# An antibody Fv against a Carnobacteriaceae DUF771 protein

A lysine on a helix of the target, ringed by acidic side chains from the antibody, was the most distinctive residue of this site. The target was a DUF771 domain-containing protein from Carnobacteriaceae. All structures and binding outcomes here were computed, not measured.

Target: MTEWVNMKWLMEQTGIKSHAAIKKRILEPHKDELCKFVRYPKKQGEPWQFSRVHMTDWLRNNVV

Starting Fv: VH: QVQLKESGPGLVAPSQSLSITCTVSGFSLTSHDVHWVRQPPGKGLEWLGIIQYDGDKEYDSALMSRLSISKDNSKSQVFLKMNSLQSTDTAMYYCASDSYDSPLAMSYWGQGTLVTVSA VL: DVLMTQTPLSLPVSLGDQASISCRSSQIPVNPLVPMIVEWYLQKPGQSPKLLIYKTSNRESGVPDRFSGSGSGTDFTLKISGVEAEDLGVYYCFQSLYKSLTFGGGTQLEIK

The predicted pose of the binder on its target:
């Protein structure tokens, strides 16, 4: 079963407490790879969504 | 060529509001982030906040109740508003933008605009 | 909030000396896969700040090789080999891992 998690989860997993920092250190530089299992908002107010399993695996294998 | 230029009121009375406009050229506000930074005379740099390419904002936690950052992408303008000014808000105010190569680095800076809050 | 403590506050040098400026974070990064990184800025008298080093050790375009950044964990260093007159001013470190984003207090590099 695929579980989708939000930005708050990602902040907790990484220890990054700045929303801007998460976007600039992780989500924007690695978009080509992450877009396979991360839903990038297409318009303001649309939530970030992450595949828990794939995002956990990615974070384990990458220094950001 | 990237340029940023701040335009502010110069002199402001205590308890009033500050409005500063940062006009940018050489890049799009839809692809780059803009920071606001201030420097009281003779003191160090103080980060105030950021407005990101997608419109998301983040503020210094001590000042967030008094700060508002907004932008108009089509006019290439970023706006800083600060309420309830006191003499300790006297400072040089800068806007600065990132570049593609670095997370949250301030690669380009405006010349700054001095705001004096007269006692 | 994170405090970025710079030492020394003032660093008098002779031209040609090596200079070393430290920046220390009050916070220990909790995730070893998400290291703290810092930027270094120089503000010359009467000028806006200028980016020198980003991501701890990368020189910005046009910055001379005599500037080098290093560090990890909570401790970061900017080194200047062979200080020149154009290097004089105030150096600031900057962190962007934690909210609020913060500058160090500054280190003034000046002639003896």
């Amino acid at each position: 079963m695929t579980e989708w998690v939000n930005m708050k989860w990602l902040m907790e997993q990484t220890g990054i407490k700045s929303h801007a920092a998460i976007k600039k250190r992780i989500l924007e530089p690695h978009k080509d790879e992450l877009c396979k299992f991360v839903r990038y908002p297409k318009k303001q107010g649309e939530p970030w969504q992450f595949s828990r399993v794939h995002m956990t695996d990615w974070l384990r294998n990458n220094v950001v | 060529q990237v340029q940023l230029k701040e335009s502010g009121p110069g002199l402001v009375a205590p308890s009033q509001s500050l409005s500063i406009t940062c006009t940018v050229s050489g890049f799009s506000l839809t692809s780059h982030d803009v920071h606001w930074v201030r420097q009281p005379p003779g003191k160090g740099l103080e980060w105030l906040g950021i407005i990101q390419y997608d419109g998301d904002k983040e503020y210094d936690s001590a000042l967030m109740s008094r700060l508002s950052i907004s932008k108009d992408n089509s006019k290439s303008q970023v706006f800083l508003k600060m309420n309830s000014l006191q003499s300790t808000d006297t400072a040089m105010y800068y806007c600065a933008s990132d570049s593609y190569d670095s997370p949250l680095a301030m690669s380009y800076w405006g010349q700054g605009t001095l705001v004096t809050v007269s006692a | 909030d994170v405090l970025m403590t710079q030492t020394p506050l003032s660093l008098p040098v002779s031209l040609g000396d090596q200079a070393s400026i430290s920046c220390r974070s009050s916070q220990i990064p909790v995730n070893p896969l998400v290291p703290m990184i810092v930027e270094w800025y120089l503000q010359k008298p009467g000028q806006s700040p200028k980016l020198l080093i980003y991501k701890t050790s990368n020189r910005e375009s046009g910055v001379p090789d005599r500037f080098s950044g290093s560090g990890s964990g909570t401790d970061f260093t900017l080194k200047i080999s062979g200080v020149e007159a154009e290097d004089l001013g105030v150096y600031y470190c900057f962190q962007s891992l934690y909210k609020s984003l913060t500058f160090g207090g500054g280190t003034q590099l000046e002639i003896k």

Numbering is sequential along each chain, and binder residues are marked heavy or light. The lysine, target Lys23, formed salt bridges with heavy Asp54 and Asp56.

## The helix face and its flanking loops

The first variant, heavy D56Y + light L97V, pushed predicted binding downward. It removed a salt bridge to target Lys23 and shortened the leucine resting on target Ile16. The complex could not be modelled reliably, and either replacement could have been responsible.

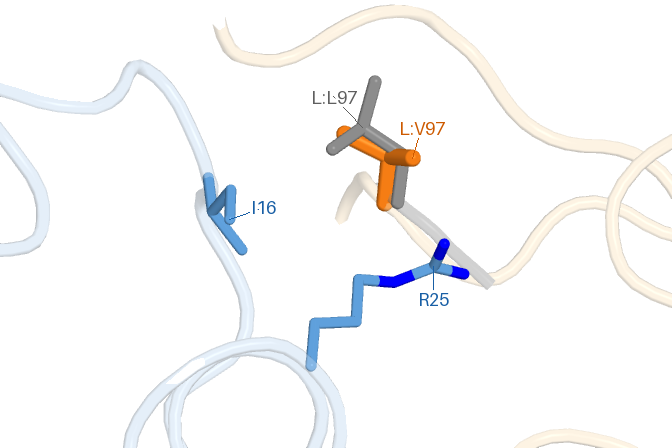
Light L97V near target Ile16 and Arg25, with the old side chain gray, the new one orange and target residues blue. These views use one predicted model apiece and draw its polar contacts as dashes; the text counts only contacts that most of the models share.

Against the working design, still the starting Fv, light Y98R lowered predicted affinity sharply. The tyrosine had lain against target Lys17. No dependable pose emerged, but repulsion between arginine and lysine was a plausible cause.

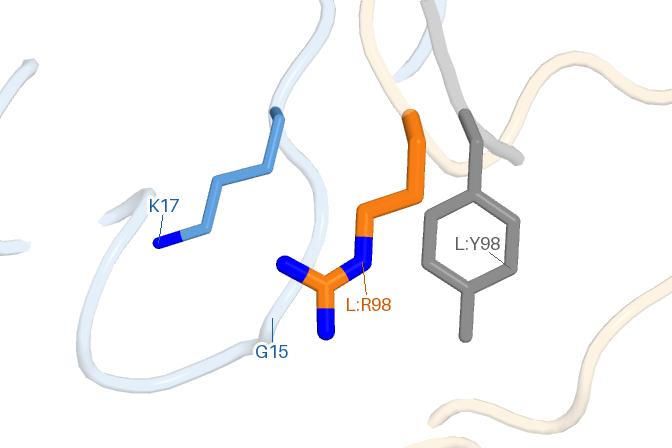
Light Y98R near target Gly15 and Lys17.

Introduced together, heavy Y53F + light L33E compromised modelled affinity. Phenylalanine touched target Lys24 and Glu28 but lacked the hydroxyl to hydrogen-bond with Glu28. Glutamate kept the backbone hydrogen bond to target Val64 but lost leucine's contact with target Arg60. The two effects could not be separated.

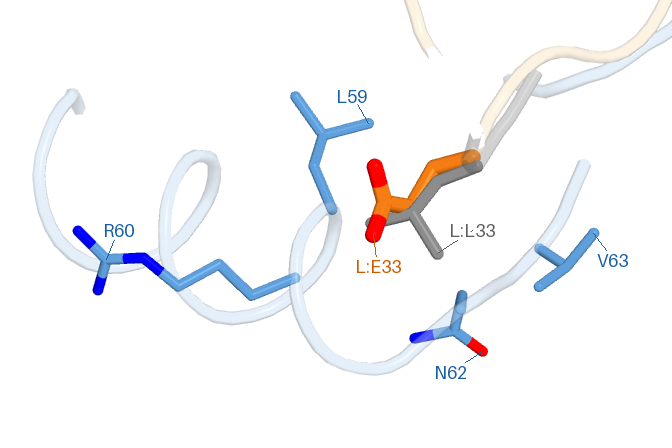
Light L33E near target Leu59, Arg60, Asn62 and Val63.

With light N31L, computed binding came out weaker. Leucine met target Thr14 but could not replace the amide's hydrogen bond to the target Gln13 backbone. Nearby light Leu33 also lost its Arg60 contact and Val64 hydrogen bond to the target, suggesting that asparagine helped position CDR-L1.

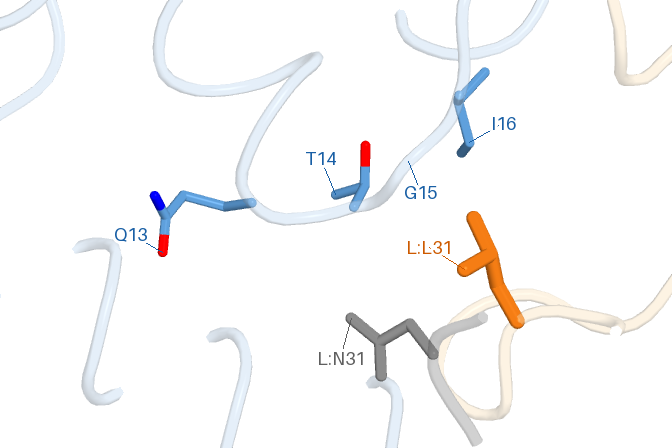
Light N31L near target Gln13, Thr14, Gly15 and Ile16.

Once light I37V was present, the predicted hold loosened. Isoleucine had leaned on target Arg25, which valine, one carbon shorter, scarcely reached. Reach probably mattered here.

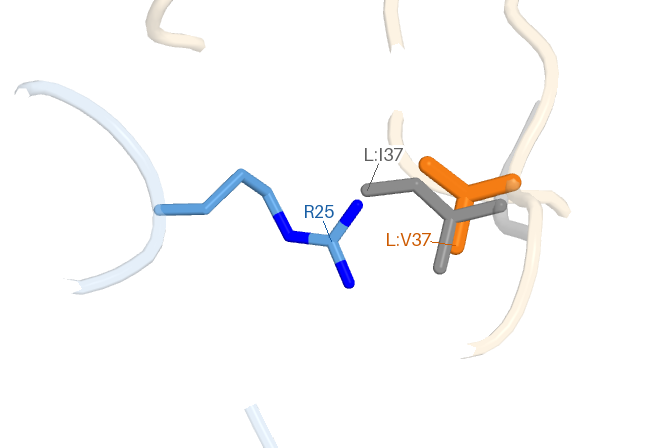
Light I37V beside target Arg25.

When we introduced light Y98F, we saw steady predicted binding. Phenylalanine only grazed target Lys17, so the hydroxyl and tyrosine's closer contact seemed dispensable when a neutral ring remained. The working design kept tyrosine.

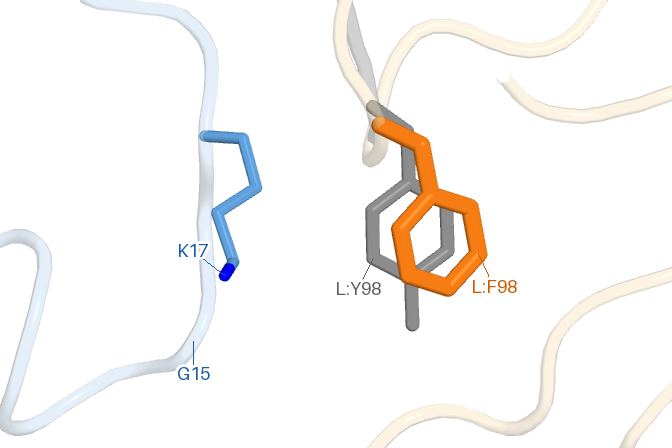
Light Y98F near target Gly15 and Lys17.

## The surface beneath CDR-H3 and CDR-L3

Heavy P103E + L104D drove predicted binding far downward. Both original residues had rested on target Lys24, and the leucine also covered target Ala20 and Ala21. Acids might seem suited to a lysine, but burying charge against alanine methyl groups is costly. Without a trustworthy structure, that explanation stayed tentative.

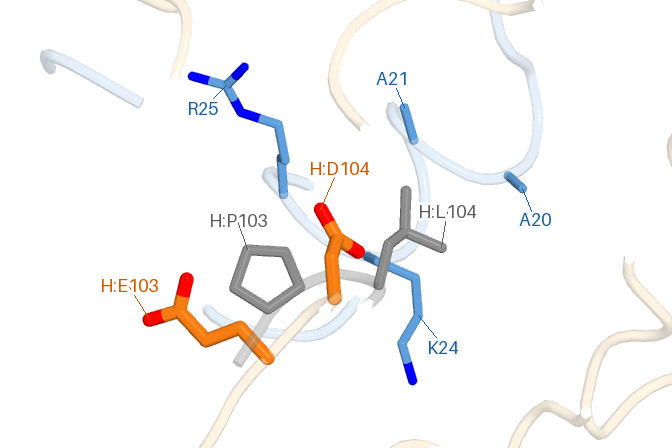
Heavy P103E + L104D laid onto the earlier design's pose, near target Ala20, Ala21, Lys24 and Arg25.

Relative to the working design, light K99S kept computed affinity at baseline. Serine touched target Ser18 where lysine had touched target Lys17, apparently an even trade. It was not carried forward.

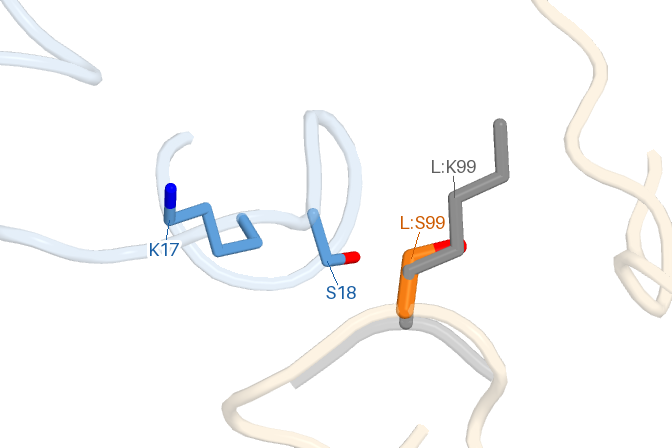
Light K99S near target Lys17 and Ser18.

Placed in the binder, heavy L104Q reduced predicted affinity. Glutamine gave up leucine's packing on target Ala20 and Ala21 and merely brushed target Lys24 and Arg25. Even an uncharged polar group seemed a poor match for this nonpolar patch.

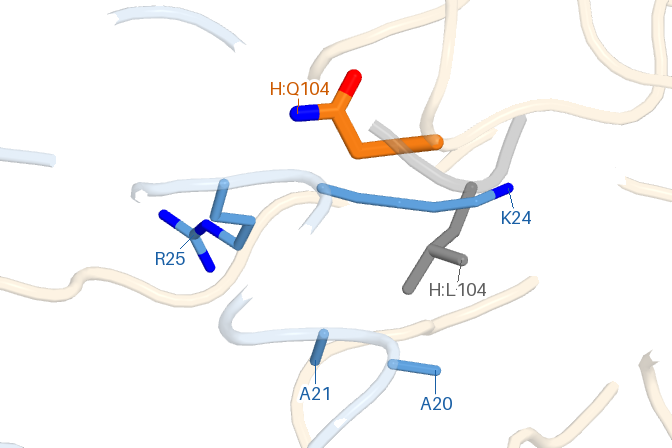
Heavy L104Q near target Ala20, Ala21, Lys24 and Arg25.

With light L97M, modelled binding came out much stronger, and this variant became the working design. Methionine kept the contact with target Ile16, added Gly15, and formed backbone-to-backbone hydrogen bonds with target Lys17 and Ser18. Its flexible, unbranched side chain may have let the two loops settle together. Elsewhere, the heavy Gly55 backbone gained a hydrogen bond to target Gln44.

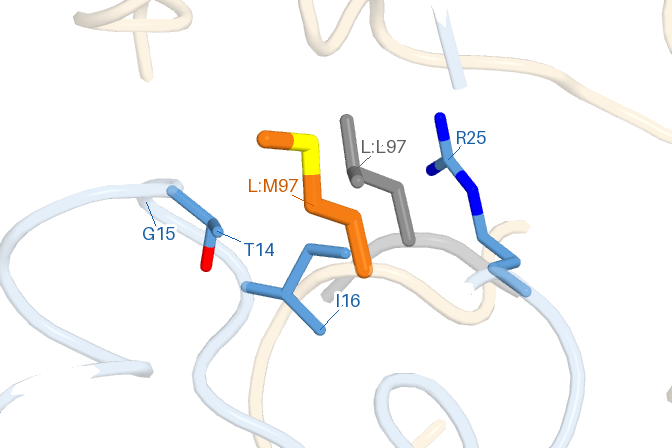
Light L97M near target Thr14, Gly15, Ile16 and Arg25.

## Around target Lys24, Gln13 and Gln44

With heavy D33Y + light L33F present, the predicted hold slackened. Tyrosine traded the salt bridge to target Lys24 for packing on target Ala20 and Glu28 and a hydrogen bond to Glu28, while heavy Tyr53 lost its own bond there. Phenylalanine added a contact with target Asn62. The extra packing apparently did not repay the lost polar interactions, though neither replacement was tested alone.

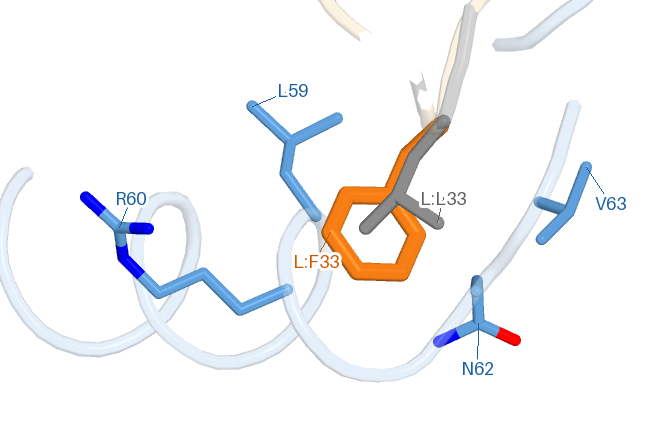
Light L33F near target Leu59, Arg60, Asn62 and Val63.

On introducing heavy P103N, we saw about the same computed binding, and proline stayed. Asparagine only skimmed target Lys24 and Arg25, suggesting that proline's packing on Lys24 contributed little.

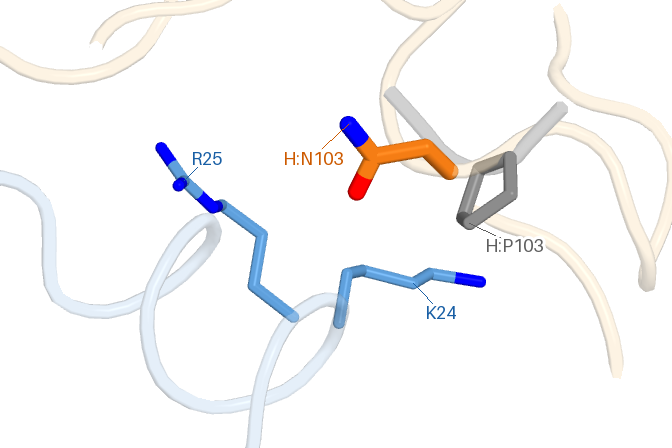
Heavy P103N near target Lys24 and Arg25.

Light N31K sent predicted binding steeply downward. The hydrogen bond to the target Gln13 backbone gave way to glancing contacts from target Glu12 to Gly15. Light Leu33 also lost target Arg60, and light Met97 lost target Gly15. As with leucine here, removing the short amide seemed to unsettle neighboring contacts.

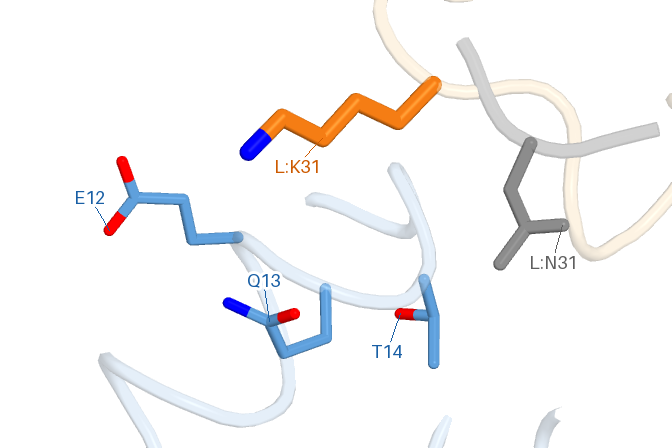
Light N31K near target Glu12, Gln13 and Thr14.

Compared with the working design, heavy G55P greatly lowered modelled affinity. Proline touched target Lys43, but the backbone bond to target Gln44 disappeared, as did the bond from heavy Glu58 to target Ser18 and some packing on target Lys23. Proline lacks a backbone NH and cannot adopt many of glycine's conformations, so it probably distorted CDR-H2.

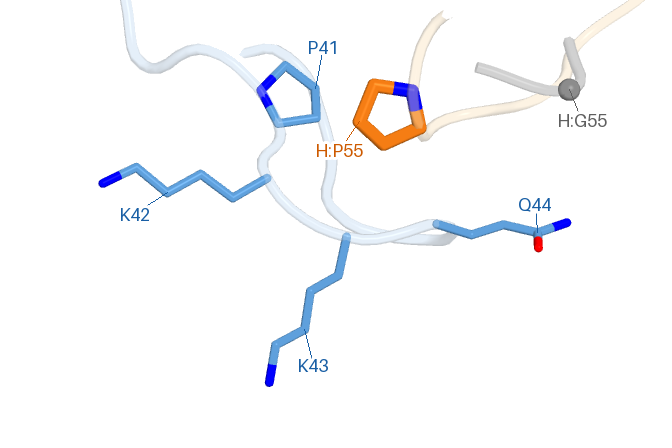
Heavy G55P near target Pro41, Lys42, Lys43 and Gln44, with the old binder laid onto the new pose.

Introduced as a pair, heavy S99T + P103A improved predicted affinity, and both joined light L97M in the working design. Neither serine nor threonine made a lasting target contact, and alanine touched target Lys24 less than proline had. The contacts did not explain the gain, and neither replacement could be credited alone.

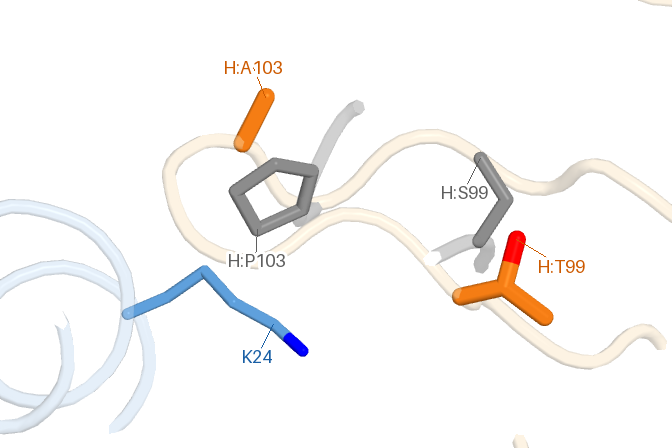
Heavy S99T + P103A with target Lys24.

## From the alanine patch to the end of the target chain

With heavy Q52L + light I37E, computed binding came out weaker than for the new working design. Leucine preserved the packing on target Ala20 and Lys23 but lost glutamine's hydrogen bond to Lys23. Glutamate, despite its complementary charge, hardly met target Arg25, where isoleucine had packed. Either loss could have mattered.

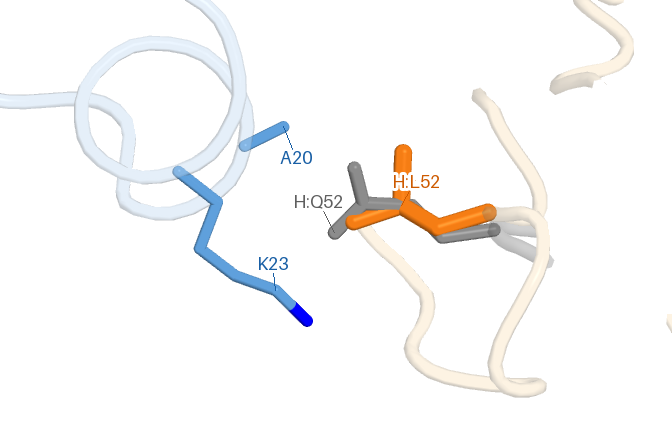
Heavy Q52L near target Ala20 and Lys23.

Once heavy L104D was present, the predicted hold loosened severely. Aspartate lost contact with target Ala20 and Ala21 and formed no salt bridge with nearby target Lys24 or Arg25. Together with the glutamine variant, this pointed to a need for hydrophobic cover here.

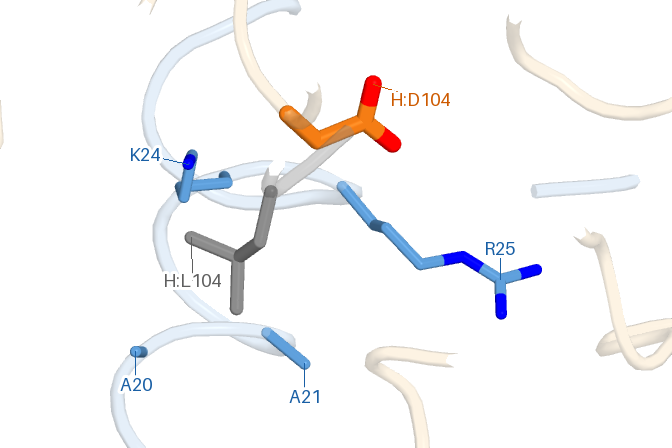
Heavy L104D near target Ala20, Ala21, Lys24 and Arg25.

When we introduced light L33N, we saw tighter predicted binding, and the replacement was kept. Asparagine retained the contact with target Val63 and the backbone bond to target Val64. In place of leucine's packing on Arg60, it hydrogen-bonded to the backbone of target Leu59 and Arg60 and touched target Asn62. The amide probably satisfied backbone groups exposed at the end of that helix, whose carbonyls could receive no hydrogen bond from the glutamate or phenylalanine side chains tried earlier.

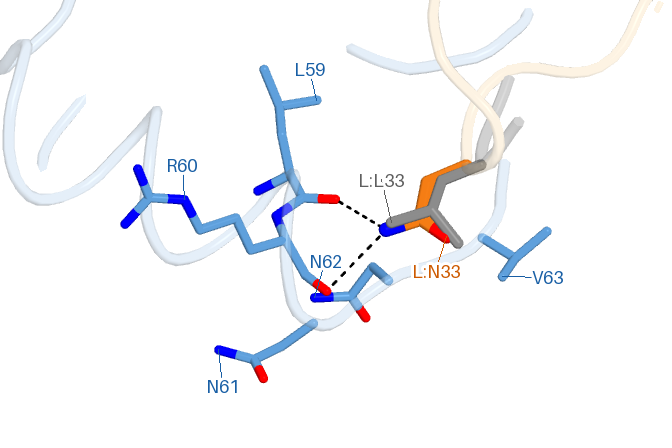
Light L33N near target Leu59, Arg60, Asn61, Asn62 and Val63.

## The whole interface

The best design carried heavy S99T + P103A and light L33N + L97M. It was predicted to bind far better than the starting Fv, with a confidently modelled interface.

Final Fv: VH: QVQLKESGPGLVAPSQSLSITCTVSGFSLTSHDVHWVRQPPGKGLEWLGIIQYDGDKEYDSALMSRLSISKDNSKSQVFLKMNSLQSTDTAMYYCASDTYDSALAMSYWGQGTLVTVSA VL: DVLMTQTPLSLPVSLGDQASISCRSSQIPVNPNVPMIVEWYLQKPGQSPKLLIYKTSNRESGVPDRFSGSGSGTDFTLKISGVEAEDLGVYYCFQSMYKSLTFGGGTQLEIK

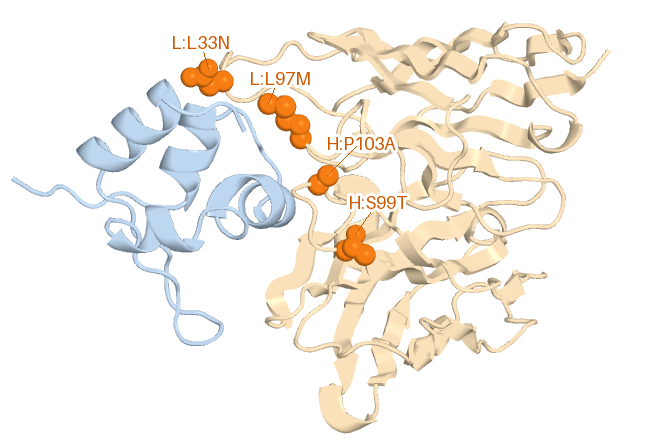
The final complex, with the target pale blue, the binder pale orange and side chains that differ from the start as orange spheres.

On the heavy chain, the predictions favored a hydrophobic Leu104 over target Ala20 and Ala21, with polar partners around it. Heavy Gln52, Asp54 and Asp56 engaged target Lys23, heavy Asp98 paired with target Lys24, heavy Tyr53 bonded to target Glu28, and heavy Glu58 bonded to target Ser18, although no variant isolated these residues. Glycine suited heavy position 55, while heavy position 103 tolerated neutral replacements.

On the light chain, they favored hydrogen bonds to the target backbone, through short amides at positions 31 and 33 and the main chain of a flexible methionine at 97. Isoleucine suited light position 37, and a neutral ring suited 98.

They disfavored polar or acidic residues at heavy 104, proline at heavy 55, leucine or lysine at light 31, valine at light 37 and arginine at light 98. Although the site was rich in basic residues, no variant that added an acid improved predicted binding.